# Shaping a minibinder for uracil-DNA glycosylase

The target was a uracil-DNA glycosylase from Gammaproteobacteria, a type of repair enzyme that removes uracil from DNA. Its binding site was an exposed, largely hydrophobic strand flanked by helices.

Target sequence: MGFDNFSSPRSLRSLEAIEAKRSLLFAPHIEQLTKYVEGLKIKYPGWEFPYFDPHDGGQLADILFLLEKPGPKTSPERGGSGFISRDNNDATAEALFNFMNVAGIPRQRTVLWNTIPGWNGTIKMTLLENKNGLSELAKLLALLCGVAGRLAV

Starting binder, 88 residues: MSARIRDIYELNYNANSDDEERREQYEELADEIEEILEKHRRRADREDDEDDEERREERREEAEEQLRQFAKAAEESGGLRIFVLPLR

The binder's strand, residues 81 to 85, paired through backbone hydrogen bonds with target Asp62, Leu64 and Leu66. Its first helix lay against target Ala138 and Leu141, and its second against target Phe99 and Ala103. All structures here were computer models, and every binding outcome was a prediction rather than a measurement.

## Design 1: Positions 34 and 67

With Glu34 to Met and Leu67 to Arg, the variant behaved as a weaker predicted binder. It had no reliable placement on the target. Glu34 had lacked a stable partner, but binder Leu67 had nestled among target Phe65, Phe99, Ala103 and Ile105. Burying a charge there was probably costly.

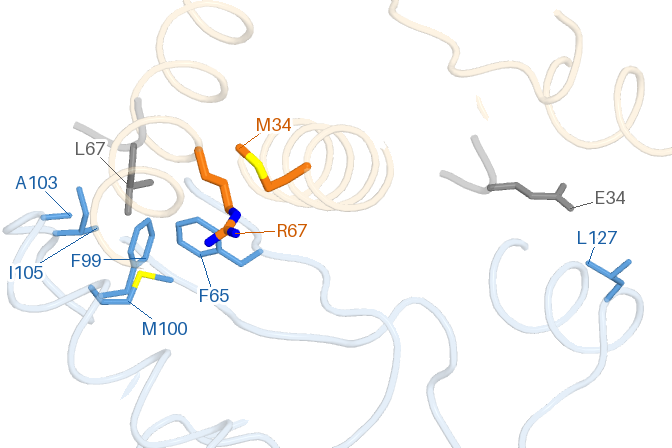
Leu67 to Arg and Glu34 to Met overlaid on the earlier pose near target Phe65, Phe99 and Leu127, with old side chains gray, new ones orange and target residues blue. Each close-up shows one of several predicted models, with close polar atoms joined by dashes; a bond that most other predictions lack is treated as absent in the text.

## Design 2: Positions 13 and 37

Carrying Tyr13 to Phe and Leu37 to Gln, the binder was predicted to bind better. Phe13 kept the loop's contacts with target Leu141 and Cys145, without bringing a hydroxyl to that greasy patch. In the first helix, Gln37 traded leucine's contact with target Glu68 for a hydrogen bond to target Thr115. Either edit could have helped, and both were carried forward.

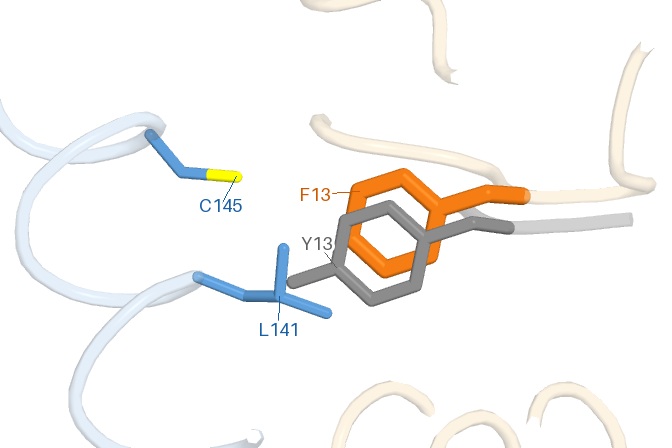
Tyr13 to Phe beside target Leu141 and Cys145.

## Design 3: Positions 27 and 68

Glu27 to Val and Arg68 to His sharply lowered predicted affinity. The model could not place this binder with confidence. Glu27 had only grazed target Leu134, whereas Arg68, in the second helix, had touched target Ala103 and hydrogen-bonded to the backbone of target Val102. The shorter histidine may have lacked that reach.

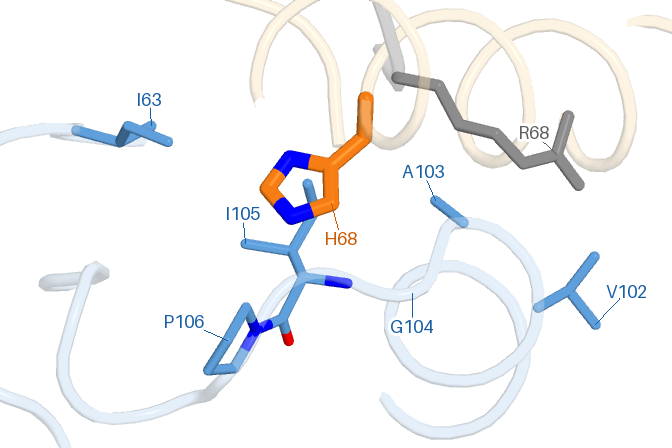
Arg68 to His overlaid on the earlier pose near target Val102 and Ala103.

## Design 4: Positions 74, 81, 82 and 83

Following Ala74 to Leu, Arg81 to Asp, Ile82 to Phe and Phe83 to Tyr, the complex showed severely impaired predicted binding. No dependable pose emerged. Ala74 had skimmed target Ile63, and the other three belonged to the paired strand. Larger side chains might have crowded target Leu64, Phe65 and Leu66, while Asp81 could have repelled target Asp62.

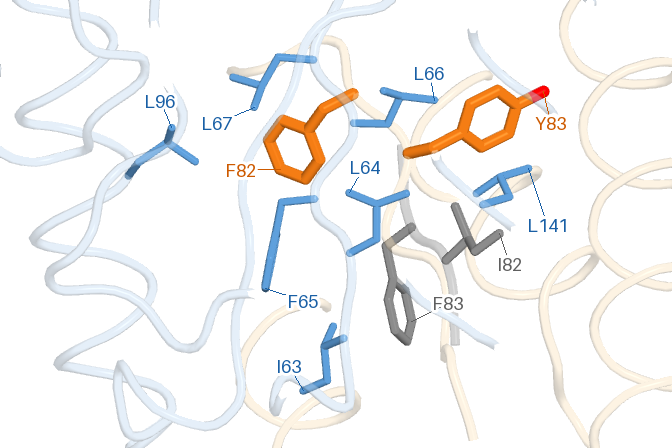
Phe83 to Tyr and Ile82 to Phe beside target Leu64, Phe65 and Leu66.

## Design 5: Positions 22, 26 and 83

The variant with Arg22 to Trp, Tyr26 to Ile and Phe83 to Ala behaved as an improved binder in the model. Arg22, in the first helix, had made no lasting contact, but tryptophan's broad ring spread over target Leu141, Ala142, Cys145 and Arg150. Ile26 stayed against target Ala138 and let go of Leu141.

Ala83 preserved the strand's hydrogen bonds and still touched target Phe65, though no longer Ile63. Binder Phe70 now met both, perhaps using the vacated space, and binder Leu67 gained target Met100. The three edits were kept together, their separate contributions unknown.

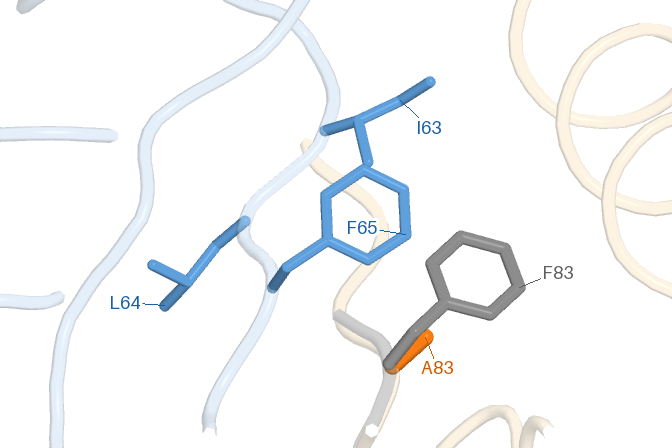
Phe83 to Ala beside target Ile63, Leu64 and Phe65.

## Design 6: Positions 31, 34 and 81

Carrying Asp31 to Glu, Glu34 to Phe and Arg81 to Lys, the binder was predicted to bind worse than the best design so far. Glu31 newly reached target Leu134. Phe34 replaced an acid lying near target Glu129 with a ring against target Thr115, Leu134 and Leu137. Lys81 added a salt bridge to target Asp62 but approached the like-charged target Arg109.

The binder also shifted, pulling its Phe13 and Trp22 off target Leu141 and its Ile5 off target Phe99. Those losses may have outweighed the gains.

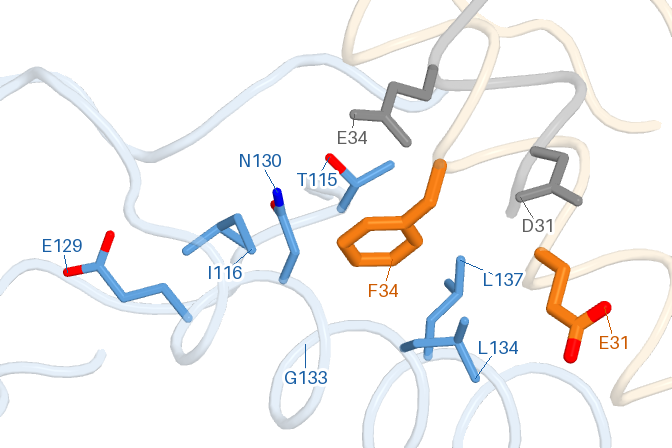
Glu34 to Phe and Asp31 to Glu near target Thr115, Glu129, Leu134 and Leu137.

## Design 7: Positions 13, 23, 34 and 68

Phe13 to Tyr, Arg23 to Glu, Glu34 to Gln and Arg68 to Thr lowered expected affinity. Gln34 looked helpful, touching target Leu128 and hydrogen-bonding to Glu129, and position 23 stayed out of contact. However, Tyr13 lost target Leu141, and Thr68 gave up the hydrogen bond to target Val102. These seemed the likelier causes.

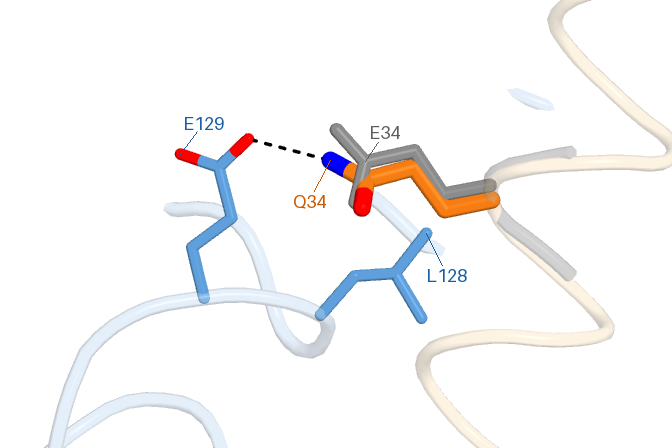
Glu34 to Gln beside target Leu128 and Glu129.

## Design 8: Positions 15, 16 and 68

Following Ala15 to Ile, Asn16 to Ala and Arg68 to Glu, the modelled complex showed impaired binding. Ile15 lost the loop alanine's contact with target Cys145, while position 16 had no partner before or after. Glu68 in the binder lost target Val102 and Ala103, and the pose moved. Unlike arginine, glutamate cannot donate a side-chain hydrogen bond to a backbone carbonyl, which may have mattered.

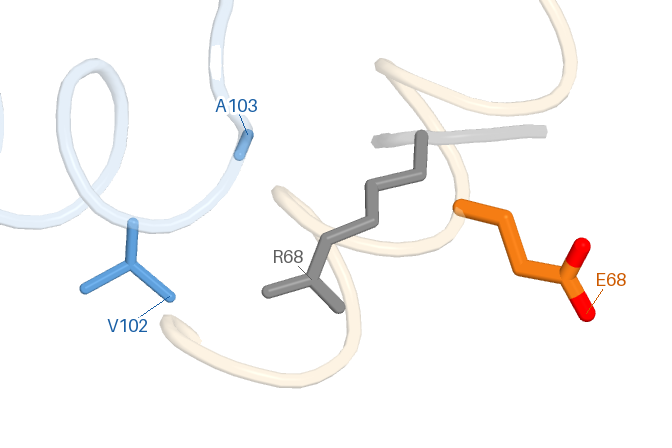
Arg68 to Glu near target Val102 and Ala103.

## Design 9: Positions 11, 70, 75 and 85

With Leu11 to Met, Phe70 to Trp, Glu75 to Arg and Leu85 to Phe, the variant behaved as a badly compromised binder in the prediction. On the strand, Phe85 extended beyond target Phe65 to reach Leu96, Phe99 and Met100. But Trp70 lost target Phe65, and Met11 lost a faint contact with target Leu66. Perhaps most damaging, Arg75 turned a salt bridge with target Arg109 into a meeting of positive charges.

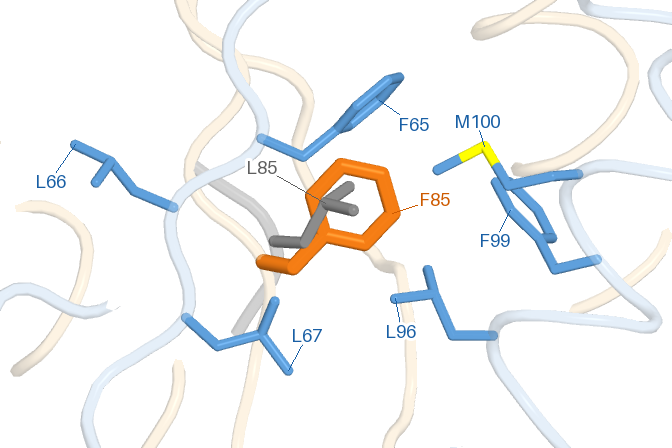
Leu85 to Phe among target Phe65, Leu96, Phe99 and Met100.

## Design 10: Positions 2 and 87

Carrying Ser2 to Thr and Leu87 to Met, the binder was predicted to bind about as well as the best design so far. Position 2 remained without a partner. Near the other terminus, the similarly hydrophobic methionine touched target Leu67 and Thr92, just as leucine had. Neither edit was retained.

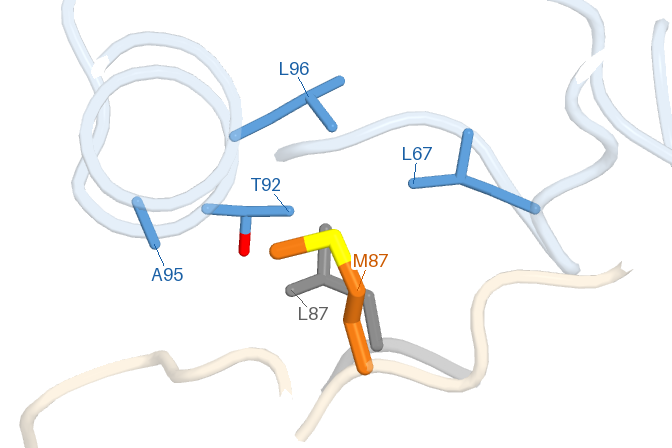
Leu87 to Met beside target Leu67 and Thr92.

## Design 11: Positions 3 and 34

Ala3 to Ile and Glu34 to Phe reduced predicted affinity. In the opening loop, Ile3 exchanged target Ala91 for Ala95, Leu96 and Phe99. Phe34 again settled against target Thr115, Leu134 and Leu137, while binder Phe70 lost target Phe65. The contacts did not clearly explain the decline, although Phe34 had also featured in design 6.

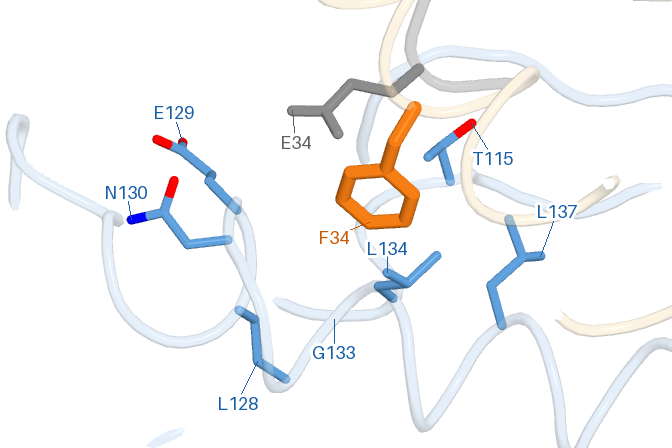
Glu34 to Phe near target Thr115, Leu134 and Leu137, with the old binder overlaid on the new pose.

## Design 12: Positions 13 and 74

Following Phe13 to Asp and Ala74 to Leu, computed binding was greatly impaired. Asp13 abandoned target Leu141 and Cys145, a patch with little to offer a charge. Leu74, in the second helix, touched target Ile63 as alanine had, but its bulk may have pushed the binder aside. The pose shifted, and binder Trp22 also lost target Leu141.

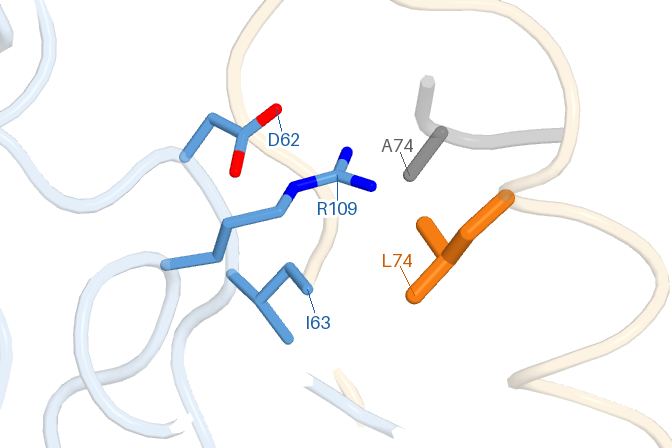
Ala74 to Leu near target Asp62, Ile63 and Arg109.

## Design 13: Positions 11, 82 and 87

The variant with Leu11 to Phe, Ile82 to Phe and Leu87 to Lys behaved as a far poorer predicted binder. Its placement was uncertain. Leu11 had brushed target Leu66, and Ile82 had fitted against target Leu64, Leu66 and Leu141, so two new rings may have overfilled that space. Lys87 also put a charge where leucine had met target Leu67.

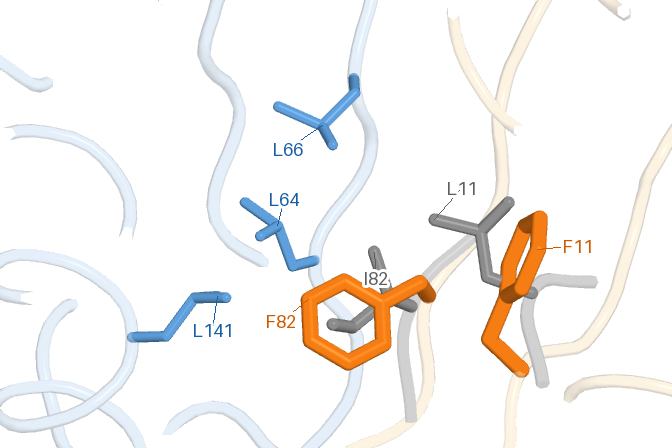
Ile82 to Phe and Leu11 to Phe near target Leu64, Leu66 and Leu141.

## Design 14: Positions 17, 18 and 67

Carrying Ser17 to Asp, Asp18 to Trp and Leu67 to Ser, the binder was expected to bind much worse. It found no convincing pose. In the loop, Ser17 had made a backbone hydrogen bond to target Arg150, which Asp18 had lightly touched. Small, polar Ser67 probably left the hollow around target Phe65 and Phe99 unfilled. Together with design 1, this suggested a need for hydrophobic bulk there.

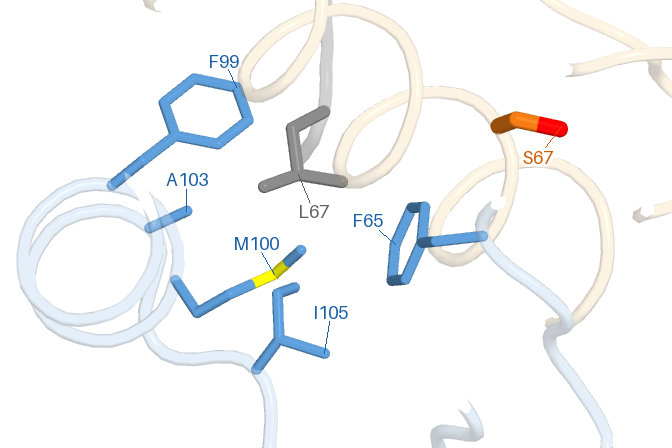
Leu67 to Ser overlaid on the earlier pose among target Phe65, Phe99, Met100, Ala103 and Ile105.

## Design 15: Positions 17 and 34

Ser17 to Arg and Glu34 to Ala cut predicted affinity steeply. Arg17 lost the hydrogen bond to target Arg150, possibly through charge repulsion. Ala34 removed the acid near target Glu129 and touched target Leu127 instead. Elsewhere, binder Phe70 lost target Phe65 and binder Ile82 lost target Leu141.

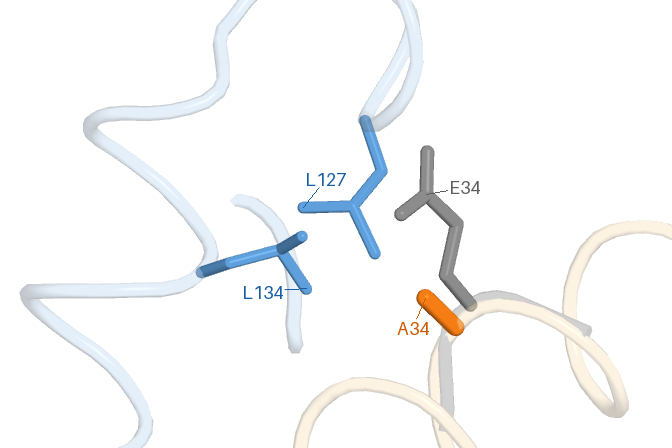
Glu34 to Ala near target Leu127 and Leu134, with the old binder overlaid on the new pose.

## Design 16: Positions 3, 23, 81 and 82

Following Ala3 to Ile, Arg23 to Glu, Arg81 to Lys and Ile82 to Val, the complex showed improved predicted binding. Ile3 kept target Ala91 and added Thr92 and Ala95, while Glu23 stayed out of contact. Lys81 maintained the strand pairing. The smaller Val82 released target Leu141 but held Leu64 and Leu66, perhaps sitting more easily.

The first three edits had each appeared in a weaker design, showing how little a group's outcome said about any one member. All four were kept.

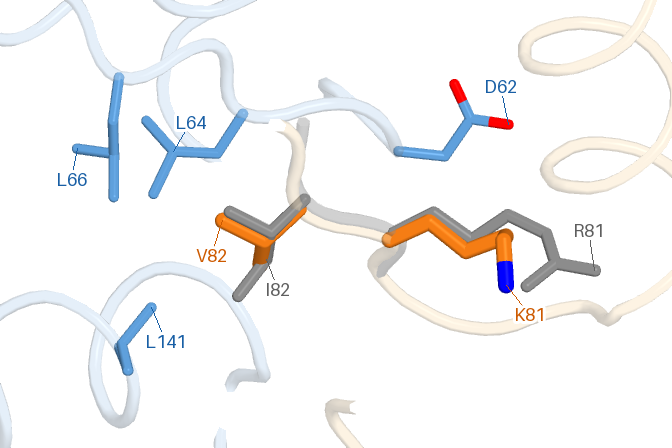
Ile82 to Val and Arg81 to Lys near target Asp62, Leu64, Leu66 and Leu141.

## What the predictions favored

Design 16, which inherited the edits of designs 2 and 5, was the best overall. Its interface was modelled with confidence, and it was predicted to bind far better than the starting binder.

Final sequence: MSIRIRDIYELNFNANSDDEEWEEQIEELADEIEEIQEKHRRRADREDDEDDEERREERREEAEEQLRQFAKAAEESGGLKVAVLPLR

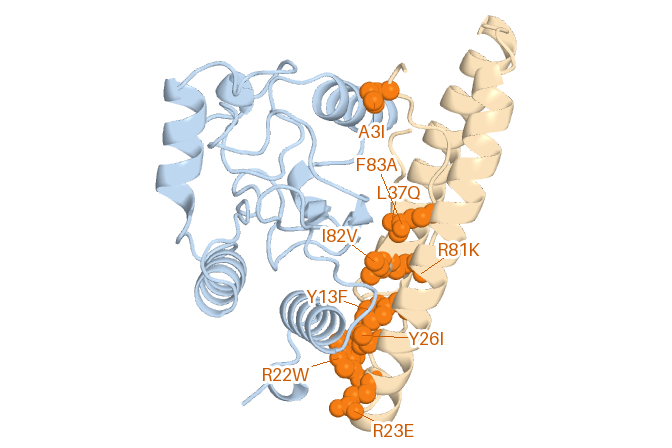
The final complex, with the target pale blue, the binder pale orange and side chains that differ from the start shown as orange spheres.

Because edits came in groups, these preferences remained inferences. The predictions favored a binder strand paired with target Asp62, Leu64 and Leu66, with compact side chains at binder positions 82 and 83. Around it, they favored hydrophobic cover: binder Phe13 and Trp22 over target Leu141 and Cys145, binder Leu67 and Phe70 over target Phe65, and binder Ile3 beside target Ala95.

At the rim, they favored matched polar partners: binder Gln37 with target Thr115, binder Arg41 with target Glu68, binder Arg68 with the backbone of target Val102, binder Glu75 with target Arg109, and binder Ser17 and Asp19 with target Arg150.

They argued against polar or charged side chains at binder positions 13 and 67, extra bulk at 74 and 82, positive charge at 17 and 75, and giving up Arg68. Even binder Glu34, despite its like-charged neighbor, was never replaced in an improved design. Added contacts offered no guarantee of better predicted binding, especially when existing ones were lost.